# Trial by Trial: A Minibinder for a DUF3426 Domain-Containing Protein

The target is a DUF3426 domain-containing protein from an unclassified Candidatus Omnitrophota bacterium, and the binder is a minibinder of 70 residues.

Target sequence: MDFESFPDIENFQKLPHQVLIKGGVPSYESGKGAELRGIVINNIGNQIGQLRVHLVLFDENRIPVFSTSAVPEPSVLPQGGIGAFMFELKDYPKAIEDHYLYTSWRFQDE

Starting design, our first template: QKGYLEQQINIGNNYEKVKALVKKFEKRFSENLKILAFKDFINIRFKDDDEKVQKIVSEFLFELFKILAQ

Structure prediction before any mutation:
């Protein structure tokens, strides 16, 4: 993958890897709805802040039917930092196997 | 509020489909919206206080998740 041909690529190339998500295995408790927990690892070369994990759920027809987000603790991560997140959904659809997690953040100067 | 919001989404084995989707949106890129596809993830960098850009990102994300849900 050649990133050097884009104007902003120098800053992206100093993100040698990614913001990683681990876990996110759904669990169910009767009467309490669904729960999904995990961690985020900042494997980028810079501190990131305003970190948010987004959850998208799909129905059996592959249509996005629900989207929400959670703020990890902590939500400001230095390089190598780890934040924990959790989703608790009262009416979480049974189609949990059809979910995606992604992150959003801003670079910080610290 | 100022500056750019970064979004990163893993794409699994969908690189070619995602790259084609990015190409469909190329005409709508600007200094306020950039989308870069990598082998295993996509990065979206945008000014999240720009309503026009927000709409474009929403459209892109909807199409992206249809690909990822296959």
């Amino acid at each position: 993958m050649d990133f050097e041909s884009f104007p902003d690529i120098e800053n992206f190339q100093k993100l040698p890897h990614q913001v990683l998500i681990k876990g996110g295995v759904p669990s169910y408790e009767s009467g309490k709805g669904a729960e999904l927990r995990g961690i985020v690892i900042n494997n980028i070369g810079n501190q990131i802040g305003q970190l948010r994990v987004h959850l998208v759920l799909f129905d059996e027809n592959r249509i996005p039917v629900f989207s929400t987000s959670a703020v990890p603790e902590p939500s400001v991560l230095p390089q190598g930092g780890i934040g924990a997140f959790m989703f608790e959904l009262k009416d979480y659809p049974k189609a949990i196997e059809d979910h995606y997690l992604y992150t959003s953040w801003r670079f910080q100067d610290e | 509020q100022k500056g750019y919001l970064e979004q990163q989404i893993n794409i699994g084995n969908n690189y070619e489909k995602v790259k084609a989707l990015v190409k469909k949106f190329e005409k709508r890129f600007s200094e306020n919206l950039k989308i870069l596809a990598f082998k295993d993830f996509i990065n979206i960098r945008f000014k999240d206080d720009d309503e026009k850009v927000q709409k474009i990102v929403s459209e892109f994300l909807f199409e992206l998740f249809k690909i990822l849900a296959q």

Every structure and every binding outcome in this talk was computed; none was measured.

## Trial 1: E6F

The first mutation was E6F, and it outperformed the template in silico. Position 6 sits in the binder's first strand, where its backbone pairs with the backbone of the target's W105. Both side chains, old and new, lay against the target's W105 and F107, and the backbone pairing stayed. What changed was the character of the contact: a charged glutamate gave way to an aromatic ring facing two aromatic residues, which probably suits them better. F6 was carried forward in the new template.

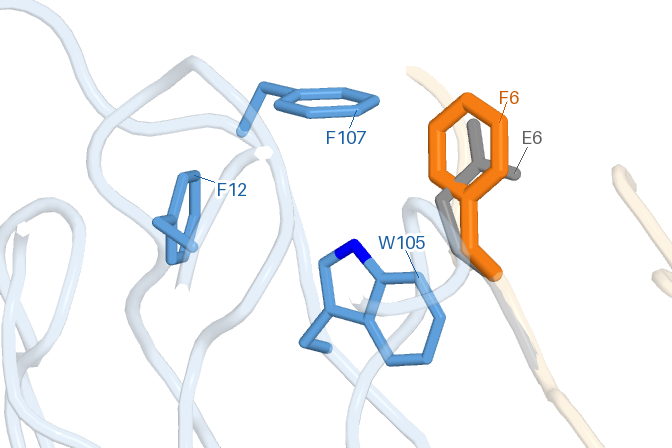
The E6F mutation, with the old side chain in gray, the new one in orange and the target's F12, W105 and F107 in blue. Throughout, dashed lines are the polar contacts of just the one model drawn; a bond that most other predictions lack is treated as absent in the text.

## Trial 2: Q7I, Q8N and N43I

Three mutations came together here: Q7I and Q8N in the first strand, and N43I in the third. The trio was expected to be a stronger binder than the template. I7 kept the contact with the target's Y102 but gave up the one with S104. N8 held its side-chain hydrogen bond to the backbone of V19 and its backbone pairing with T103, while losing a hydrogen bond to Q18 and contact with W105. I43 reached the target's F3 and F12, where asparagine had made little contact of any kind. Greasy side chains against aromatic ones may have helped, but the trial cannot divide the credit. All three mutations joined the template.

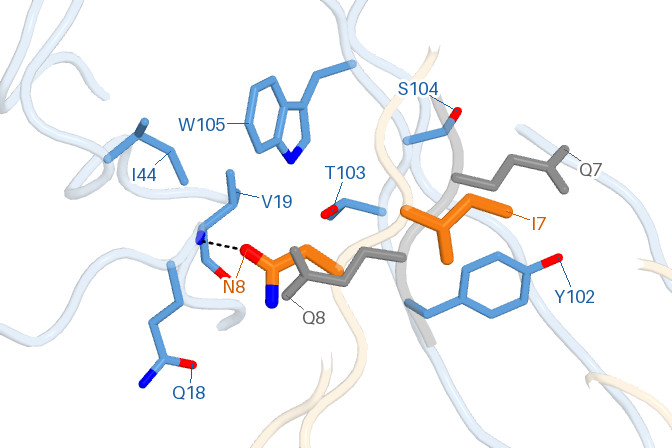
The Q7I and Q8N mutations, with the target's Q18, V19, I44, Y102, T103, S104 and W105.

## Trial 3: G12P and R45E

Next came G12P, in the loop after the first strand, and R45E, in the third strand. Together they underperformed the template in silico by a wide margin. R45 had formed a salt bridge with the target's E4 and lain against F3; E45 kept neither contact. An acidic side chain placed near an acidic residue is a likely part of the problem. G12 had touched the target only lightly, at Y100, and P12 lost even that. The predicted pose also moved, so the blame could not be split between the two. The template stayed as it was.

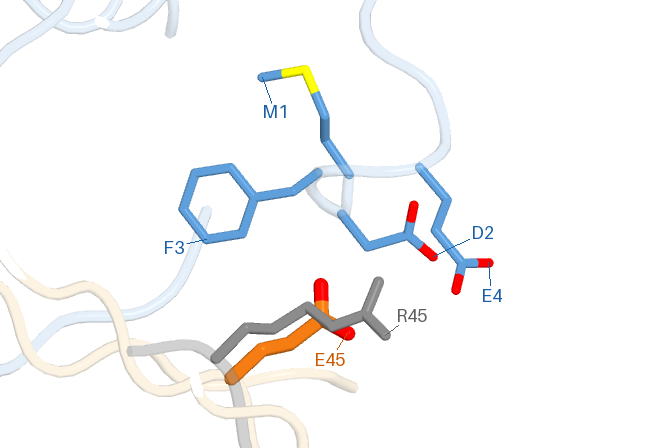
The R45E mutation, with the target's M1, D2, F3 and E4.

## Trial 4: F65W

F65W, a single change in the binder's second helix, came out level with the template in predicted binding. F65 sat among the target's V56, F58, Y100 and Y102, and W65 touched the same four residues. The larger aromatic ring seems to have been tolerated there. Nearby, the binder's F62 lost its contacts with the target's I63 and P64, with no clear penalty. The template was kept.

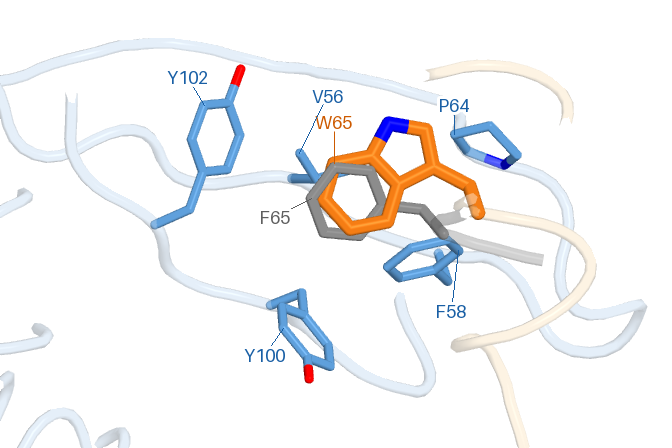
The F65W mutation, with the target's V56, F58, P64, Y100 and Y102.

## Trial 5: Q1H, I9F and D48E

This trial combined Q1H at the start of the chain, I9F in the first strand and D48E in a loop. The triple mutant was expected to be a far weaker binder than the template. Before the change, Q1 rested on the target's F107, I9 on Y102, and D48 formed a salt bridge with R106. Afterwards the prediction could not place the binder reliably, so there were no new contacts to read. D48E even preserves the charge, and nothing here shows which mutation did the harm. None was carried forward.

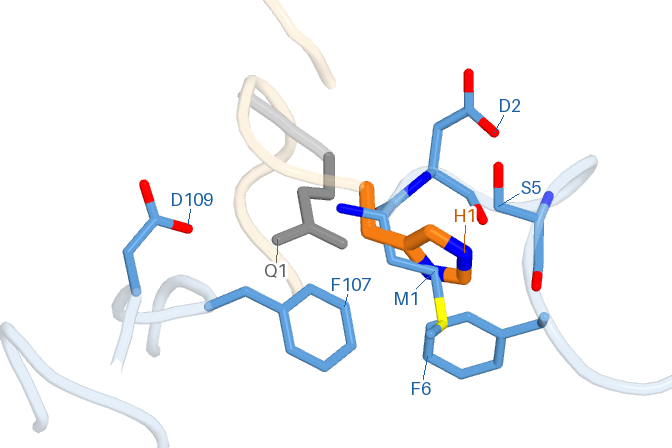
The Q1H mutation, with the variant laid onto the earlier design's pose and the target's M1, D2, S5, F6, F107 and D109 shown.

## Trial 6: I11E

I11E changed one loop residue just past the first strand, and it underperformed the template in silico. I11 had only grazed the target's Y100, and E11 made no lasting contact. The larger effect was indirect: the pose shifted, L5 lost the target's W105, and the backbone of Y4 swapped its hydrogen bond to R106 for pairing with W105. Putting a charge where a greasy side chain had been may have disturbed the binder itself, though the contacts alone do not settle it. I11 stayed in the template.

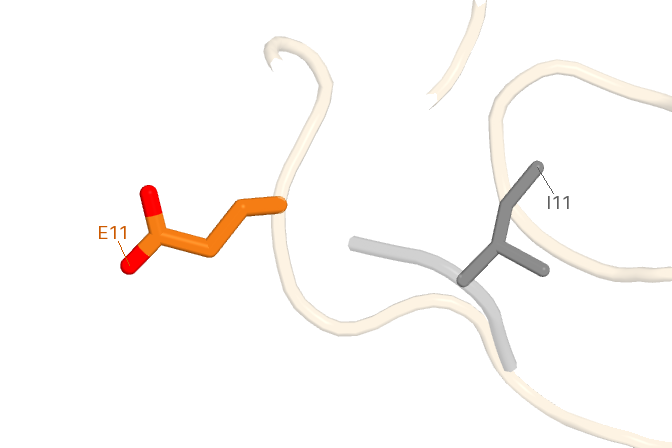
The I11E mutation, with the old binder laid onto the new pose and no target residue close enough to be drawn.

## Trial 7: L5F and K34R

L5F in the first strand was paired with K34R in the second, and the pair was expected to be a weaker binder than the template. L5 had covered the target's S104, W105 and R106. F5 kept the last two but exchanged S104 for Q50. R34 preserved the positive charge yet moved from the target's F3 to its I9. Elsewhere, the salt bridge from the binder's D48 to R106 disappeared, as did the backbone hydrogen bond from Y4 to that same arginine. The bulkier ring at position 5 may have crowded this edge, but K34R changed alongside it. The template did not change.

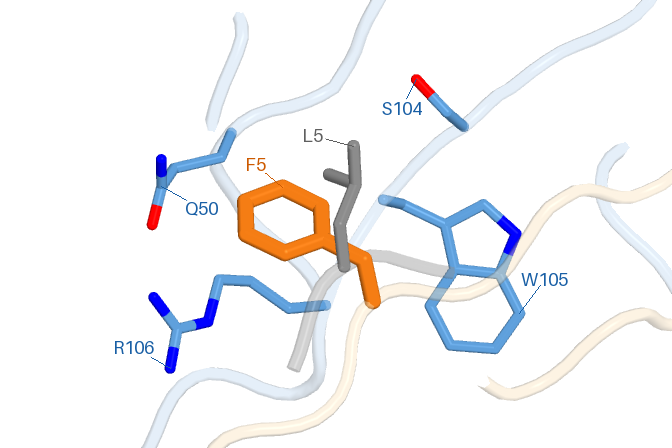
The L5F mutation, with the target's Q50, S104, W105 and R106.

## Trial 8: I7N and F41L

I7N in the first strand and F41L in the third were tried together. In silico, the double mutant fell far short of the template. N7 still touched the target's Y102, but with a polar side chain in place of a greasy one, a plausible weakness. F41 had covered H17 and Q18, whereas L41 only brushed F12. The pose shifted too. New polar contacts appeared, including a salt bridge between the binder's D49 and the target's R106, without rescuing the prediction. Both original residues were retained.

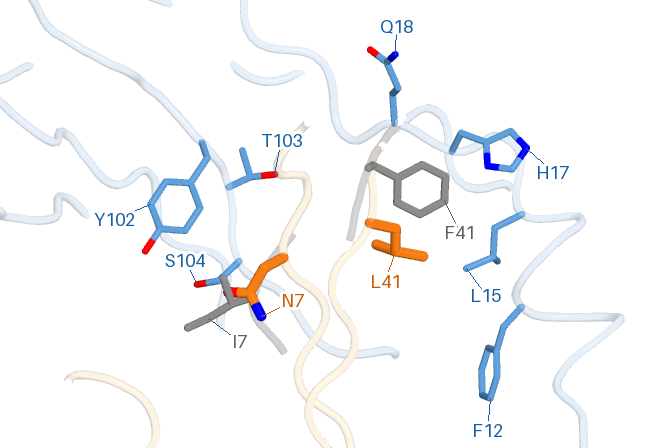
The I7N and F41L mutations, with the target's F12, L15, H17, Q18, Y102, T103 and S104.

## Trial 9: F6Y

F6Y added a single hydroxyl group at position 6, and the resulting design underperformed the template in silico. Y6 kept the backbone pairing with the target's W105 and the contacts with W105 and F107, but lost the one with F3. That hydroxyl makes the ring more polar, which may suit these greasy surroundings less well. F6 remained in the template.

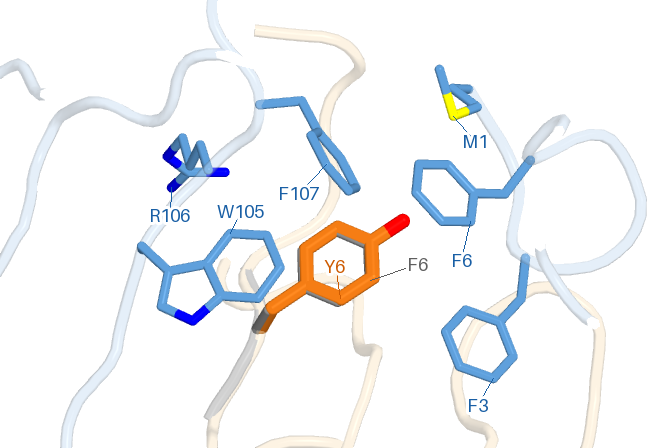
The F6Y mutation, with the target's M1, F3, F6, W105, R106 and F107.

## Trial 10: I7L, F62M and F65M

The next set was I7L in the first strand with F62M and F65M in the second helix. It was expected to be a weaker binder than the template. L7 touched the target's S104 instead of Y102. M62 gave up I63 and P64, and M65 kept V56, Y100 and Y102 but lost F58. Two aromatic rings had been replaced by flexible chains, a possible reason for the decline, though the shift at position 7 could matter just as much. The template went on unaltered.

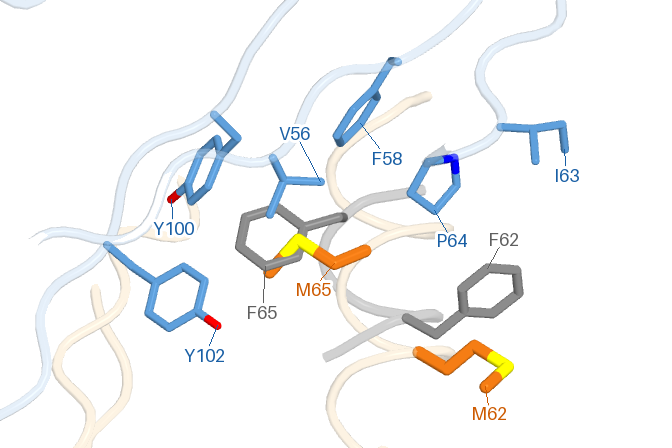
The F62M and F65M mutations, with the target's V56, F58, I63, P64, Y100 and Y102.

## Trial 11: F65L

F65L, made alone, gave no clear change in predicted binding. L65 still met the target's V56, F58 and Y100, losing only Y102. The pocket apparently accepts a greasy side chain without a ring. With nothing to separate the two designs, F65 stayed.

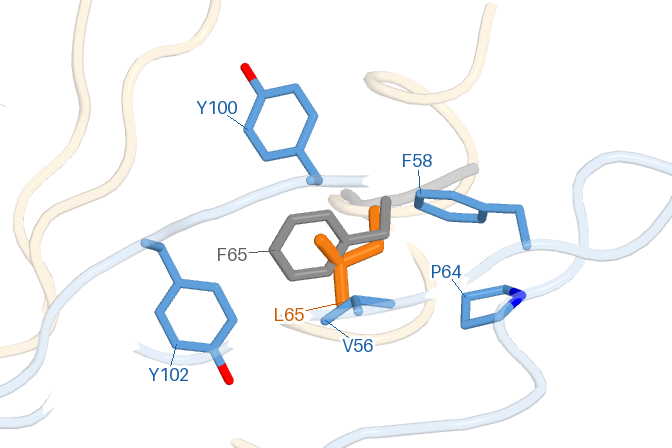
The F65L mutation, with the target's V56, F58, P64, Y100 and Y102.

## Trial 12: L5F, K34M and D48N

L5F returned, this time with K34M in the second strand and D48N in the loop. The combination underperformed the template in silico. F5 touched the target's Q50 and R106 but no longer S104 or W105. M34 kept its contact with F3. N48, lacking a negative charge, could not form the salt bridge with R106, and it found no replacement contact. The backbone hydrogen bond from Y4 to R106 was lost as well. Weaker engagement of W105 and R106 is a reasonable explanation, but three mutations share it. None was kept.

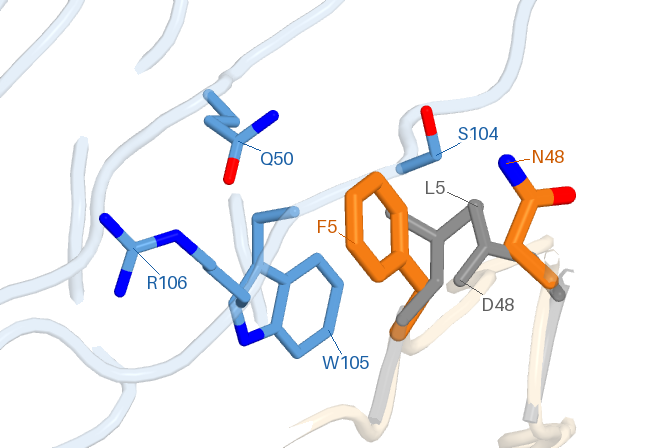
The L5F and D48N mutations, with the target's Q50, S104, W105 and R106.

## Trial 13: G3D and F65L

G3D, near the start of the chain, was joined to F65L, and the pair was predicted to bind about as well as the template. D3 formed a salt bridge with the target's R106, where G3 had hardly made contact. L65 again met V56, F58 and Y100 without Y102. Since Q1 lost its contact with F107, the new charge pair may have been offset by a loss nearby. The template was unchanged.

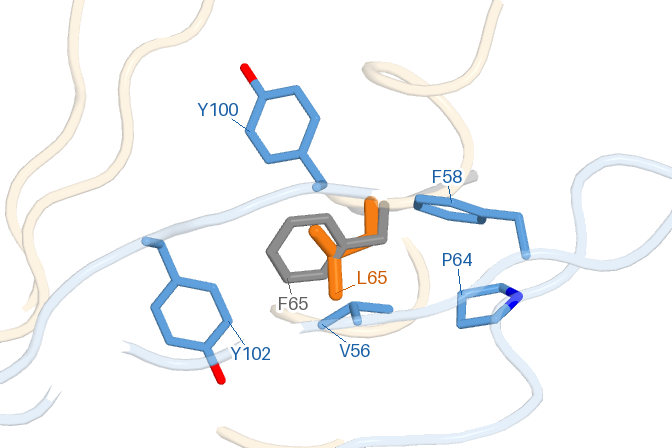
The F65L mutation, in the design that also carries G3D, with the target's V56, F58, P64, Y100 and Y102.

## Trial 14: R45E and F65L

R45E came back, now beside F65L, and the double mutant was expected to be a weaker binder than the template. E45 again lost both the salt bridge with the target's E4 and the contact with F3. L65 kept only V56 and F58. As F65L alone had made no clear difference, suspicion falls on R45E, whose negative charge suits this acidic neighbor poorly. R45 and F65 both stayed.

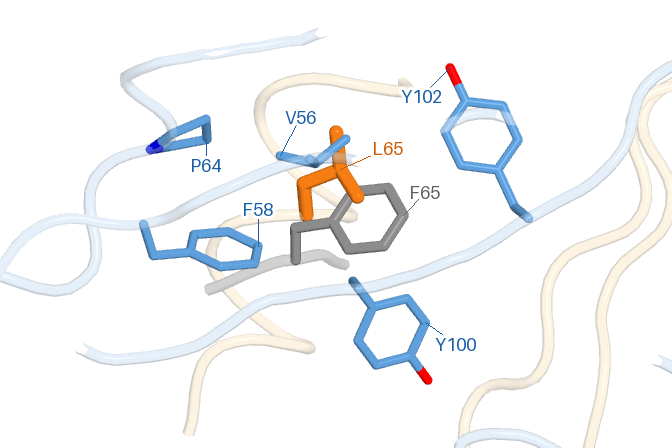
The F65L mutation, in the design that also carries R45E, with the target's V56, F58, P64, Y100 and Y102.

## Trial 15: L36F and A69G

L36F in the second strand and A69G near the end of the second helix were made together, and the pair outperformed the template in silico. F36 lost L36's contacts with the target's F3 and I9. G69 gave up side-chain contact with F58 and R62, but its backbone formed a hydrogen bond to R62. F65 and K66, on the same helix, both gained contact with P64. Glycine's small size may have let the helix sit closer, though L36F cannot be excluded as the source of the gain. Both mutations entered the template.

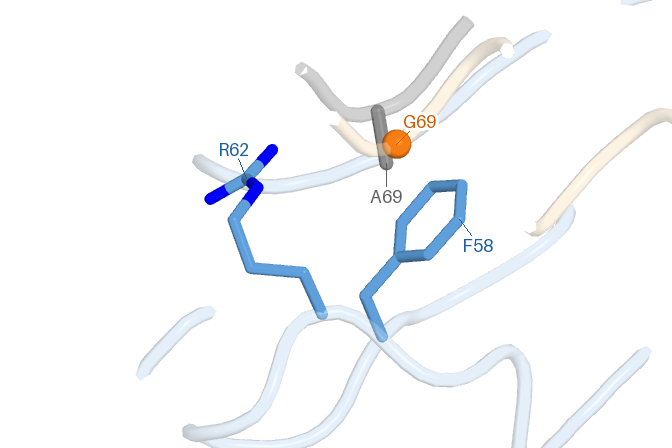
The A69G mutation, with the target's F58 and R62.

## Trial 16: D48N and F62Q

D48N and F62Q matched the new template in predicted binding. N48 lost the salt bridge and only skimmed the target's R106. Q62 dropped the contacts that F62 had made with I63 and P64, and K66 let go of P64 too. Losing so much contact at no clear predicted cost suggests that this edge contributes little, though the contacts do not say why. The template was retained.

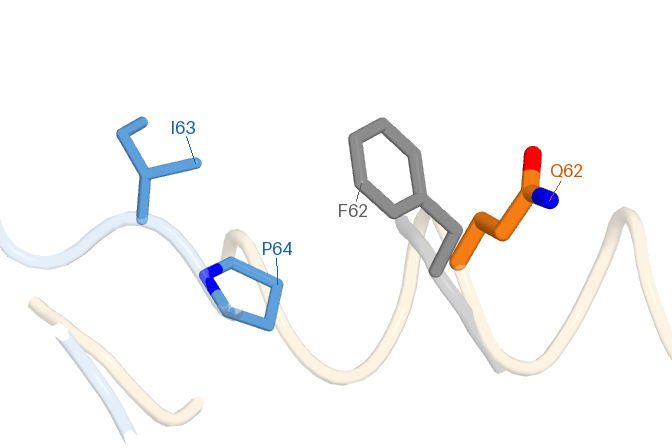
The F62Q mutation, with the target's I63 and P64.

## Trial 17: F6Y, G12F and G69N

This trial put F6Y together with G12F in the loop and G69N in the second helix. The triple mutant was neither clearly stronger nor clearly weaker than the template in silico. Y6 kept its pairing with the target's W105 and its contacts with W105 and F107. F12 settled against Y100, and N69 touched F58 and R62 in place of the glycine's backbone hydrogen bond. The added ring at position 12 may have made up for a cost elsewhere, but the mix hides individual effects. Nothing was carried forward.

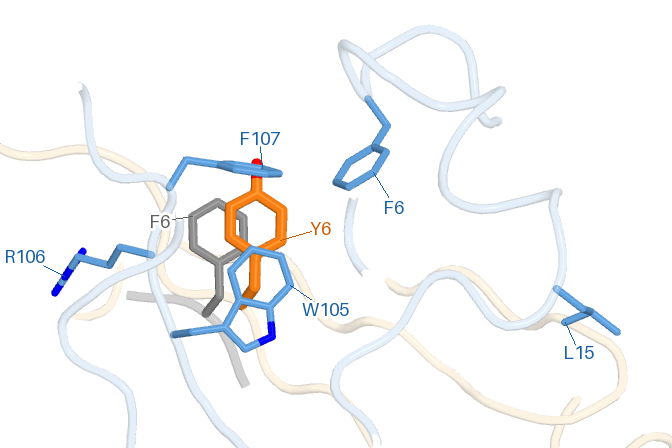
The F6Y mutation, with the target's F6, L15, W105, R106 and F107.

## Trial 18: N8D and L61H

The mutations here were N8D in the first strand and L61H in the second helix, and predicted binding stayed level with the template. D8 kept the hydrogen bonds to Q18 and to the backbone of V19, and added one to the side chain of W105. H61 formed a hydrogen bond to Y102, which L61 had barely reached. Extra polar contacts did not translate into a predicted gain, perhaps because polar groups must give up water to make them. The template stood.

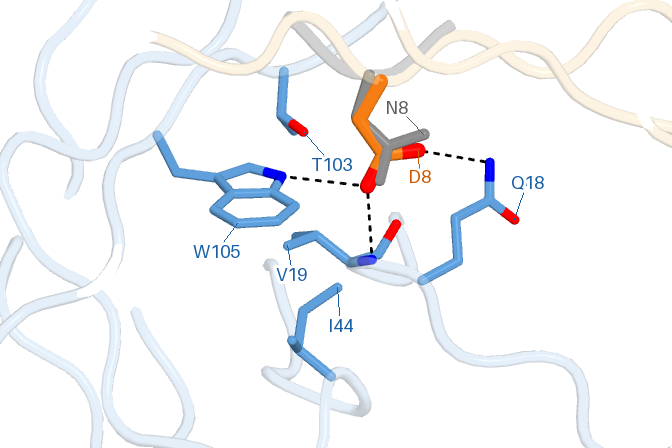
The N8D mutation, with the target's Q18, V19, I44, T103 and W105.

## The Final Design

The best design overall was the one from trial 15, carrying E6F, Q7I, Q8N, N43I, L36F and A69G. It is expected to be a far stronger binder than the starting design.

Final sequence: QKGYLFININIGNNYEKVKALVKKFEKRFSENLKIFAFKDFIIIRFKDDDEKVQKIVSEFLFELFKILGQ

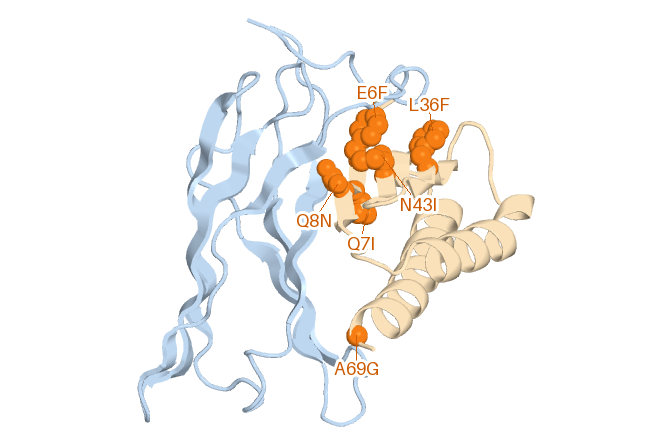
The whole final complex, with the target in pale blue, the binder in pale orange and the side chains that differ from the start as orange spheres.

## What This Target Wants from a Binder

The predictions favor a first strand that pairs with the target's backbone at T103 and W105 while offering the right side chains. Position 6 wants an aromatic one: phenylalanine beat glutamate, and tyrosine was weaker when tested alone, though level within a later combination. At position 7, isoleucine is the safest choice, since the sets containing asparagine or leucine both fell behind. Position 8 suits a small polar residue that can bond to V19's backbone; asparagine and aspartate both did so. Leucine is favored at position 5, with the caution that phenylalanine was only tried beside other changes.

The second helix should keep a greasy side chain at position 65, where phenylalanine, tryptophan and leucine scored alike. Glycine at 69 arrived in a successful pair, so its own value is unproven. Position 62 looks forgiving.

Near the target's E4, keep the positive charge of R45 and avoid glutamate. Avoid a charge at position 11, too. A salt bridge to R106 appears optional: gaining one at position 3 or losing one at position 48 could leave the prediction level. The lesson the trials favor is to secure the strand pairing and its greasy contacts first, and not to count on extra polar contacts for improvement.